# Shaping a minibinder against a Kribbella recombinase family protein

Our target, a recombinase family protein from Kribbella, possibly a single domain of it: MENNERITLAVGTRAVCGYLRKAFLMTSSEVDELRRSILDCAASQELTVDAIYEEELDRASDQLVECIGALIGADQPVLIIPSLLHFAGFGNPLEVRRDFQTQGIHVLVAQDSRPRS

Our starting minibinder, 83 residues long: QIFFFENFEEFALKLFKDLGGLYEEIEYALKRAKSEKLRRLYENLRRLLRKIEKYYKKGNPEAARLYAILYYRVLAKLLEEQN

Modelled complex:
Amino acid sequence: MENNERITLAVGTRAVCGYLRKAFLMTSSEVDELRRSILDCAASQELTVDAIYEEELDRASDQLVECIGALIGADQPVLIIPSLLHFAGFGNPLEVRRDFQTQGIHVLVAQDSRPRS
Amino acid sequence: QIFFFENFEEFALKLFKDLGGLYEEIEYALKRAKSEKLRRLYENLRRLLRKIEKYYKKGNPEAARLYAILYYRVLAKLLEEQN
């Protein structure tokens, strides 16, 4: 059926969001580098980022909750973070990533996608 | 679903009033699961419930809130599987 094919090709079921936490005393230039790392990671995977959620406080999770809300309705949700340090407030960052992926939320870590010298 | 987490203290109180009962329901469902998919969902539900309890008791409500969101997503998947 052409409708099923058309729906799949439109990729209306994919959501791509970024998440980052601003640390104490982080400059606007440092935040810009984090935003760019998310966008570069998405581009390397031929993905377009729908929104970047930026947490202002170390222990708050309001932006992560909004980010998850934007991802939950999609068939192929993708979450991009600059590094695993951005999960540090939620327990063990490796376990957090695993637990997202167990839910079907694909987690990309921008630091890991960059070539090493 | 995501909006019922705006007052996590109230959510936690409701959850922990019958925590033993929730674990018992999950264990009963695991004994009767007839598919690998259902079994994996219930195992995931149990693991997530343990993490909610762990982080709430450790005084890390942000982690507990995160795992509660994931827990309710697994519940939604279980409801879909039973259709």
């Amino acid at each position: 059926m052409e409708n099923n094919e058309r729906i799949t090709l439109a990729v209306g079921t994919r959501a791509v969001c970024g998440y980052l936490r601003k640390a104490f005393l982080m400059t606007s230039s440092e935040v810009d580098e984090l935003r760019r790392s998310i966008l570069d990671c998405a581009a390397s995977q031929e993905l377009t980022v729908d929104a970047i959620y930026e947490e202002e406080l170390d222990r708050a999770s309001d932006q992560l909750v909004e980010c998850i809300g934007a991802l939950i309705g999609a068939d192929q949700p993708v979450l991009i973070i600059p590094s695993l340090l951005h999960f540090a407030g939620f327990g063990n960052p490796l376990e957090v990533r695993r637990d997202f992926q167990t839910q079907g939320i694909h987690v990309l870590v921008a630091q890991d996608s960059r070539p090493r010298s | 679903q995501i909006f019922f987490f705006e007052n996590f203290e109230e959510f936690a109180l409701k959850l922990f009033k019958d925590l033993g009962g929730l674990y018992e329901e999950i264990e009963y469902a695991l004994k009767r699961a007839k598919s690998e998919k259902l079994r994996r969902l219930y195992e995931n539900l149990r693991r997530l419930l343990r993490k909610i309890e762990k982080y709430y008791k450790k005084g890390n409500p942000e982690a507990a809130r995160l795992y509660a969101i994931l827990y309710y997503r697994v519940l939604a998947k279980l409801l879909e599987e039973q259709n």

Everything we say here about structure or binding comes from a model, and none of it from measurement.

Let's look at the site. The binder's third helix lies against two target helices, one carrying Leu64, Val65 and Ile72, the other Asp99, Phe100 and Gln103. Its second helix reaches the target's acidic Glu95 and Asp99, and a target loop around Phe90 sits alongside. We'll compare each trial with the best design so far, the template.

## Helix 3 and its neighbours

We begin with K77L, whose predicted effect on affinity is detrimental. The binder's Lys77 hydrogen-bonds to the backbone of the target's Gln103. Leucine has no side-chain donor, which may explain the loss, although the variant's placement is too uncertain to show its contacts.

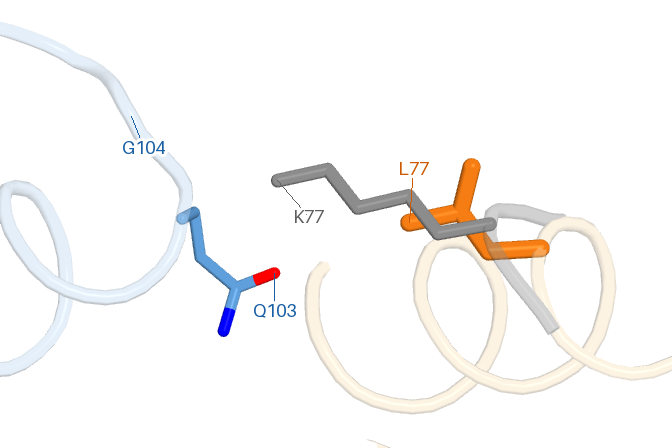
K77L beside the target's Gln103 and Gly104, with the old side chain gray, the new one orange and target residues blue. Here and below, any dashes link polar atoms that lie close in one sampled model; the description keeps to bonds found in a majority of the models.

The L70H variant is one to drop, predicted to bind far worse. The binder's Leu70 rests against the target's Asp99, Phe100 and Gln103, with a backbone hydrogen bond to the last. Histidine yields no reliable arrangement; presumably a polar ring suits this partly buried spot poorly.

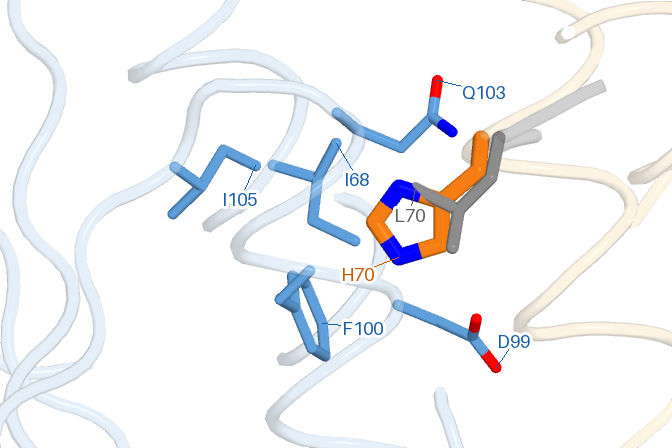
L70H among the target's Ile68, Asp99, Phe100, Gln103 and Ile105.

Following R47M/R73D, modelled binding is reduced. The binder's Arg47 forms a salt bridge with the target's Asp99, despite the target's positive Arg98 nearby. Arg73 leans on the target's Ile72 and Gln103 and hydrogen-bonds to their backbones. Neither replacement offers those polar interactions, but with both changed and the complex ill-defined, we can't divide the blame.

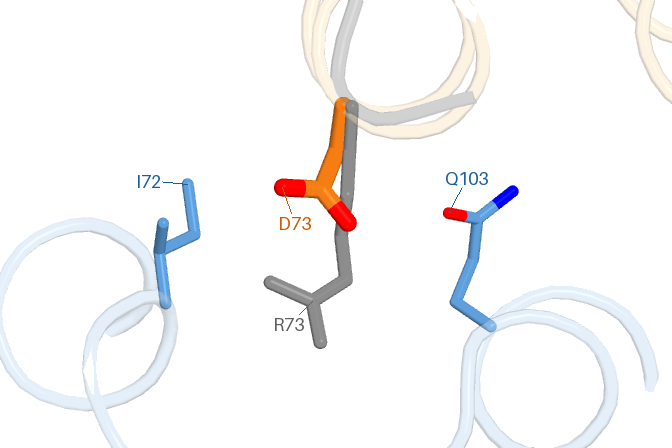
R73D near the target's Ile72 and Gln103, with the variant laid onto the earlier design's pose.

For R73Q alone, we'd expect binding to be weaker than the template's. Again the model can't place the binder with confidence. Glutamine can donate hydrogen bonds but is shorter and uncharged, so the target's backbone carbonyls here seem to prefer arginine's reach and charge.

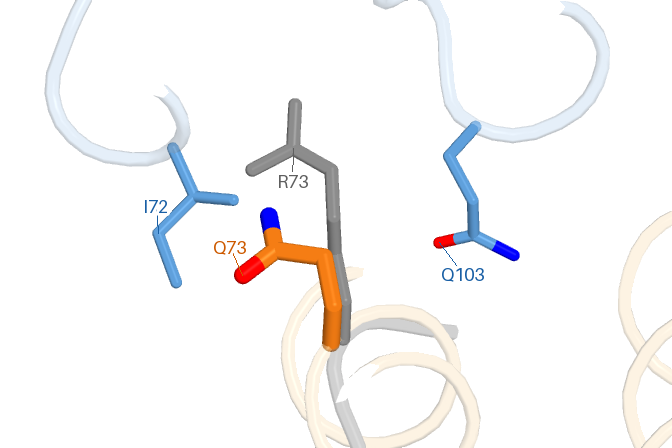
R73Q with the target's Ile72 and Gln103.

With E62R/K77E, predicted binding comes out far weaker than the template's. The binder's Glu62 lies against the target's Arg59, Ala60, Ser61 and Phe90, hydrogen-bonding to Ser61. Arginine there could repel Arg59, while glutamate at 77 can't donate to the target's Gln103 backbone. With no dependable structure, either charge reversal could be responsible.

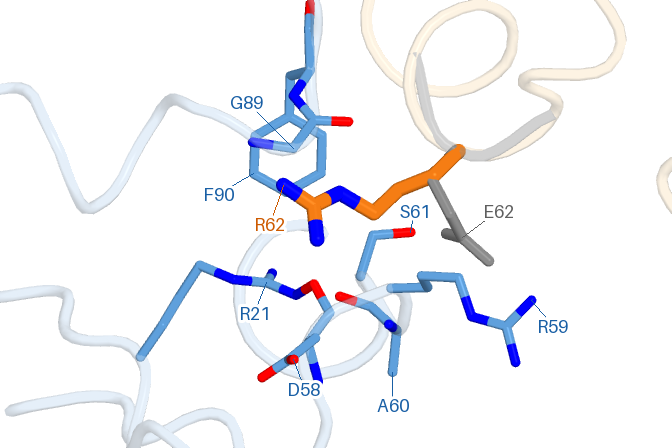
E62R by the target's Arg59, Ala60, Ser61 and Phe90, with the variant laid onto the earlier design's pose.

Next is N60H, and its computed effect on affinity is detrimental. From the loop before helix 3, the binder's Asn60 hydrogen-bonds to the backbone of the target's Gly89. The bulkier histidine may be unable to match that geometry, though its position is unresolved.

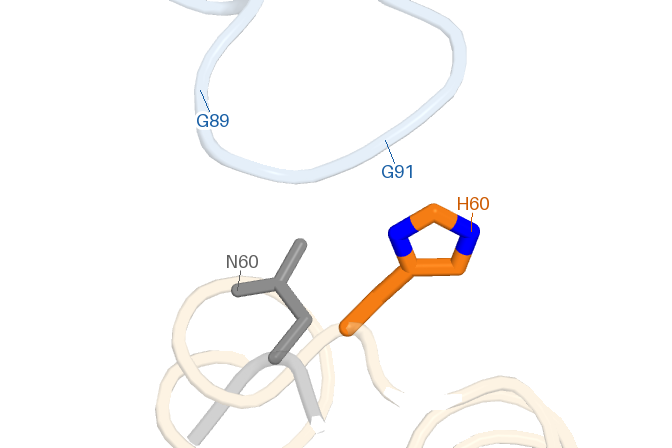
N60H next to the target's Gly89 and Gly91.

L66T/Y67F is a variant to discard, with far worse predicted binding and no trustworthy pose. The binder's Leu66 nestles among the target's Leu64, Phe90 and Phe100, and Tyr67 touches and hydrogen-bonds to Asp99. Threonine offers less hydrophobic bulk and phenylalanine lacks the hydroxyl; either loss could matter.

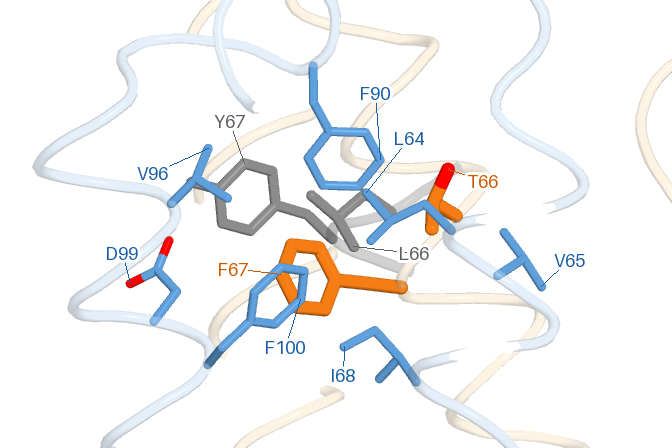
L66T/Y67F facing the target's Leu64, Phe90, Asp99 and Phe100.

## Around the target's Val65

Following R65T, predicted binding is greatly enhanced, and this becomes our template. The binder's Arg65 hydrogen-bonds to the target's Ser61, forms a salt bridge with Asp62 and touches Val65. Threonine only grazes Val65, but the whole binder shifts.

Now the binder's Phe8 meets the target's Leu9, Leu66 reaches Ile68, and Tyr55 trades its contact with Gly91 for a hydrogen bond to the Phe90 backbone. The binder's Glu62 gives up its hydrogen bonds to Ser61. Perhaps the long arginine, for all its attractive contacts, was preventing a better overall fit.

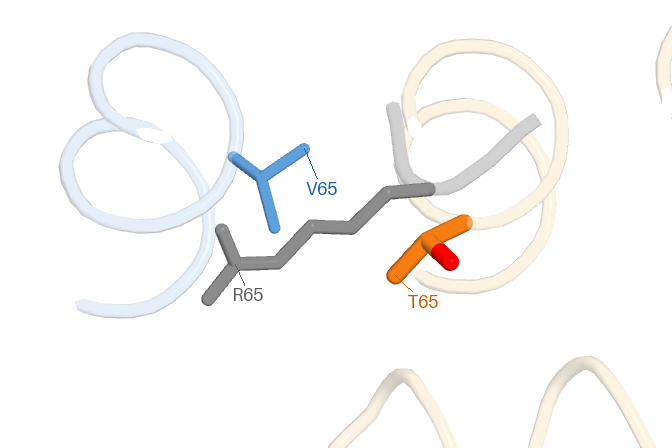
R65T at the target's Val65, with the old binder laid onto the new pose.

For I69L, we'd expect stronger binding than the template's, so we carry it forward. In the shifted pose, the binder's Ile69 touches the target's Val65, Ile68, Gly69 and Ile72; leucine keeps to Val65 and Ile68. The gains appear elsewhere: the binder's Phe5 pairs backbones with the target's Ala10, Phe8 reaches Val65, and Tyr72 hydrogen-bonds to the Leu9 backbone. Leucine's different branching may let these neighbours settle in.

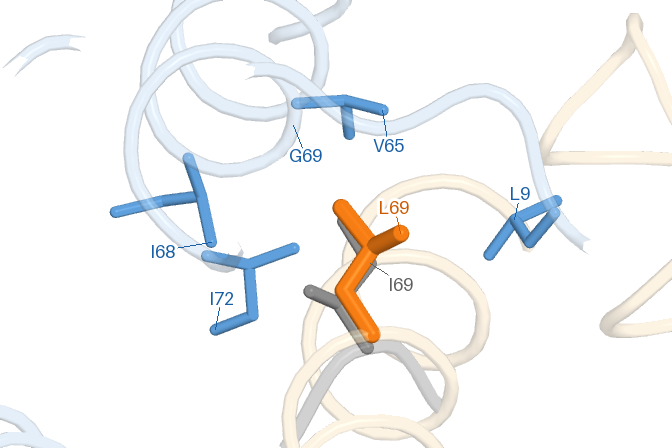
I69L with the target's Leu9, Val65, Ile68, Gly69 and Ile72.

## The binder's first helix and strand

With F11M, modelled binding comes out far weaker than the template's. The binder's Phe11 covers Ile7 and Leu9 on a target strand, whereas methionine makes no lasting contact. The binder's Phe4 picks up the target's Ala10, but Phe3 loses its contact with Glu5 and its backbone pairing with Arg6 and Thr8. The rigid ring probably helps hold the two strands together.

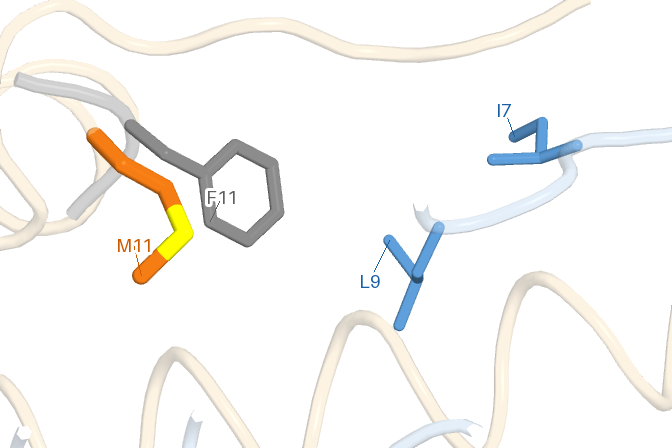
F11M opposite the target's Ile7 and Leu9.

Now I2N/F8Y: the predicted effect on affinity is beneficial, and both edits join the template. The binder's Ile2 rests on the target's Arg6, which asparagine merely brushes. Tyrosine at 8 keeps phenylalanine's contacts with the target's Leu9, Val65, Glu66 and Gly69. These contacts don't explain the gain, and we can't credit either edit alone.

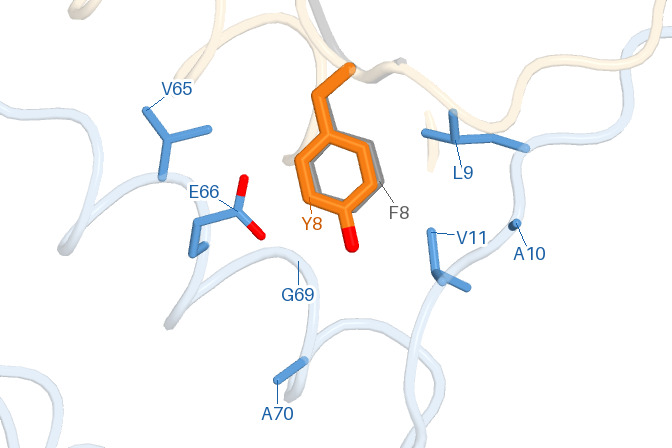
F8Y among the target's Leu9, Val65, Glu66 and Gly69.

## The ends of helix 3 and the strand edge

The A63S variant gives no predicted gain or loss, so the template stays. The binder's Ala63 touches the target's Phe90; serine does too, and adds a hydrogen bond to its backbone. That bond may only repay the cost of taking the hydroxyl out of water.

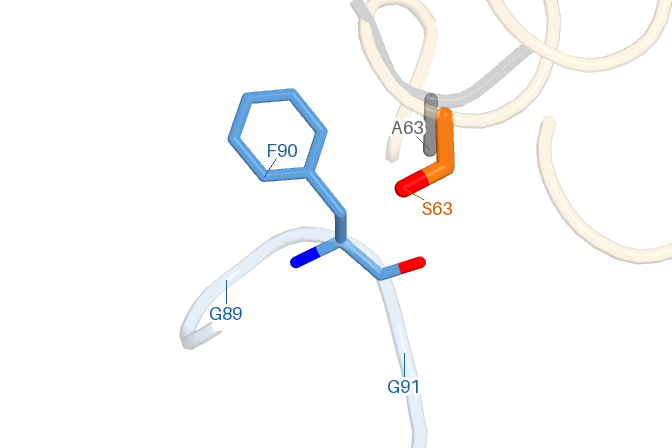
A63S by the target's Gly89, Phe90 and Gly91.

Following K77F, computed binding is sharply reduced. Phenylalanine lies against the target's Gln103 but can't replace lysine's hydrogen bond. The binder's Arg73 gains the target's Ile105, yet Glu62 comes near the like-charged target Asp62. Farther off, the binder's Gln1 unpairs from the target's Asn4 and Arg6, and Phe3 leaves Glu5. Those distant losses have no obvious cause, but every replacement we've seen at 77 is consistent with a need for a donor.

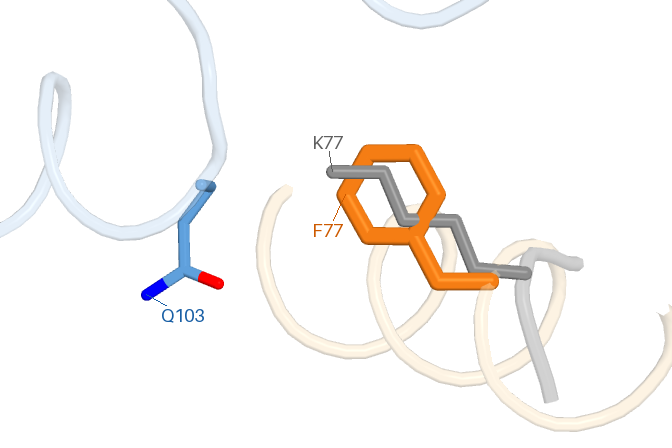
K77F against the target's Gln103.

For F5P, we'd expect binding far weaker than the template's. The binder's Phe5 sits on the target's Ile7 and pairs backbones with Thr8 and Ala10. Proline holds no steady contact, and the binder's Gln1 pairing and Phe3 contact with Glu5 go too, despite new packing by Phe4 and Tyr55. Lacking both an aromatic ring and a backbone NH, proline likely disrupts the strand.

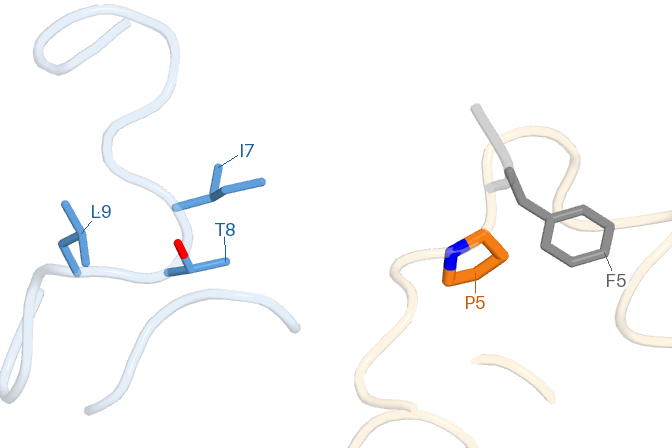
F5P alongside the target's Ile7, Thr8 and Leu9.

With E62A, predicted binding comes out about equal to the template's, and we don't adopt it. The binder's Glu62 now just rests on the target's Ala60 and Ser61, while alanine lightly touches Ser61, Val65 and Phe90. The binder's Glu6 gains the target's Ala10, and Glu9 approaches the like-charged Asp62. In this pose, the side chain at 62 seems to contribute little.

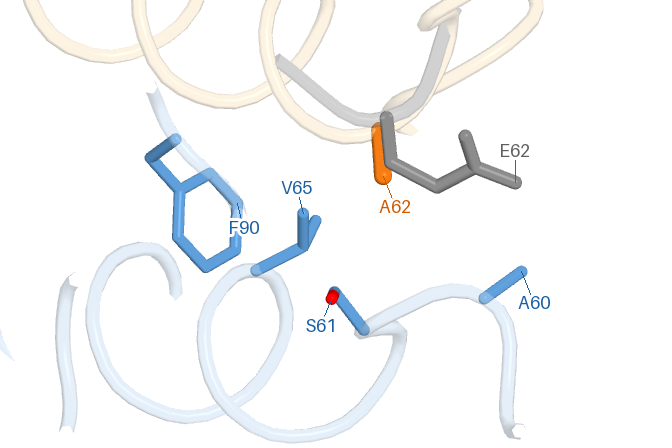
E62A near the target's Ala60, Ser61, Val65 and Phe90.

What about E62G? No effect on affinity is expected, and the template stands. Glycine only skims the target's Val65 and Phe90. The binder's Tyr55 loses its hydrogen bond to Phe90 and Glu9 again nears Asp62, while Tyr8 bonds to the target's Ala10 backbone and Tyr28 reaches Met1. These changes apparently balance out.

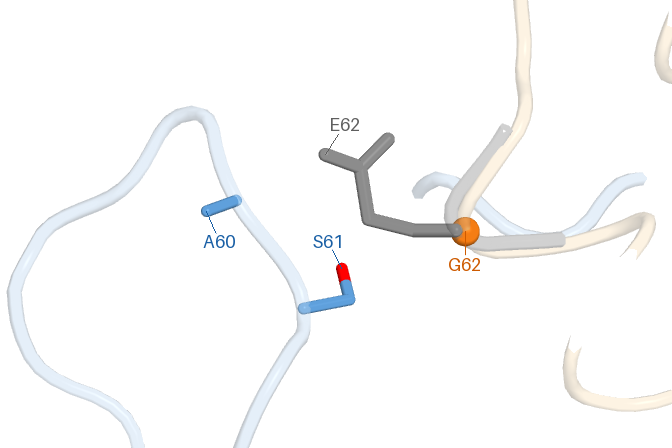
E62G beside the target's Ala60 and Ser61.

The F5R variant is one to set aside, predicted to bind far worse. Arginine forms a salt bridge with the target's Glu66, but the binder shifts, and position 5 loses both Ile7 and its backbone pairing. The binder's Gln1 unpairs, Phe3 leaves Glu5, and Glu62 nears the target's Asp62. Unlike proline, arginine keeps its backbone NH, so phenylalanine's packing itself probably helps secure the strand.

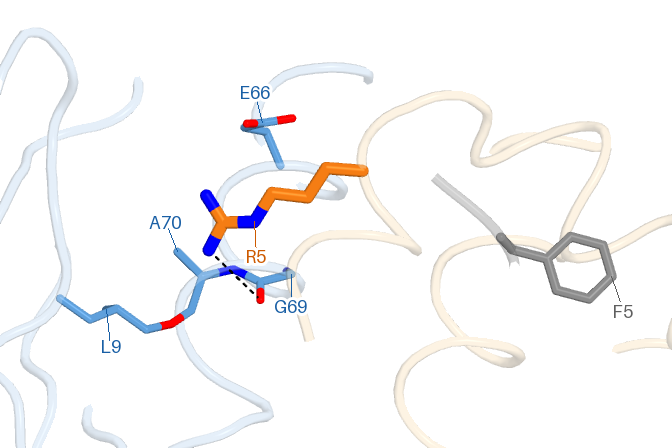
F5R with the target's Leu9, Glu66, Gly69 and Ala70, and the old binder laid onto the new pose.

## The whole interface

Our best design carries I2N/F8Y/R65T/I69L. It is predicted to bind far better than the starting design, with a confidently modelled interface.

Its sequence: QNFFFENYEEFALKLFKDLGGLYEEIEYALKRAKSEKLRRLYENLRRLLRKIEKYYKKGNPEAATLYALLYYRVLAKLLEEQN

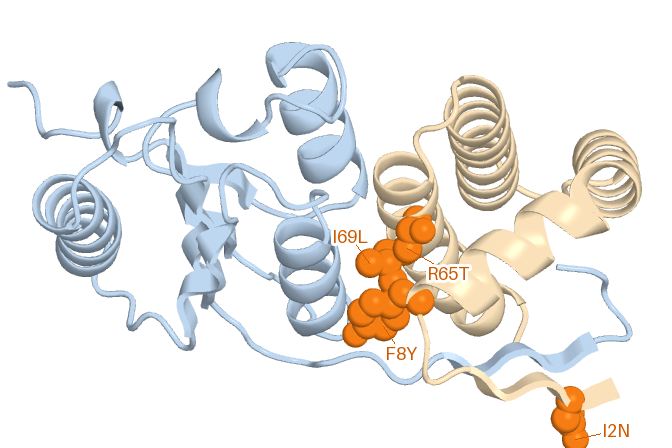
The final complex, with the target pale blue, the binder pale orange and side chains that differ from the start as orange spheres.

So what does this target want? The predictions favor a binder strand, running from Gln1 to Phe5, paired with the target's backbone between Asn4 and Ala10. Aromatic rings at binder positions 5, 8 and 11 cover the target's Ile7 and Leu9.

Along helix 3, they favor a compact threonine at 65 and leucines at 66, 69 and 70, facing the hydrophobic surface of Val65, Ile68, Phe90 and Phe100. Around it, the binder's Asn60, Arg73 and Lys77 supply donors to the target's backbone. Arg47, Lys51 and Tyr67 complement the acidic patch at Asp99, though none is tested alone. In the final pose, position 62 tolerates small residues, and 63 accepts alanine or serine.

The predictions argue against proline or arginine at 5, methionine at 11, histidine at 60 or 70, shortening Arg73, and a hydrophobic side chain at 77. They also caution against prizing a salt bridge for its own sake: at both 5 and 65, the better-predicted design is the one without it.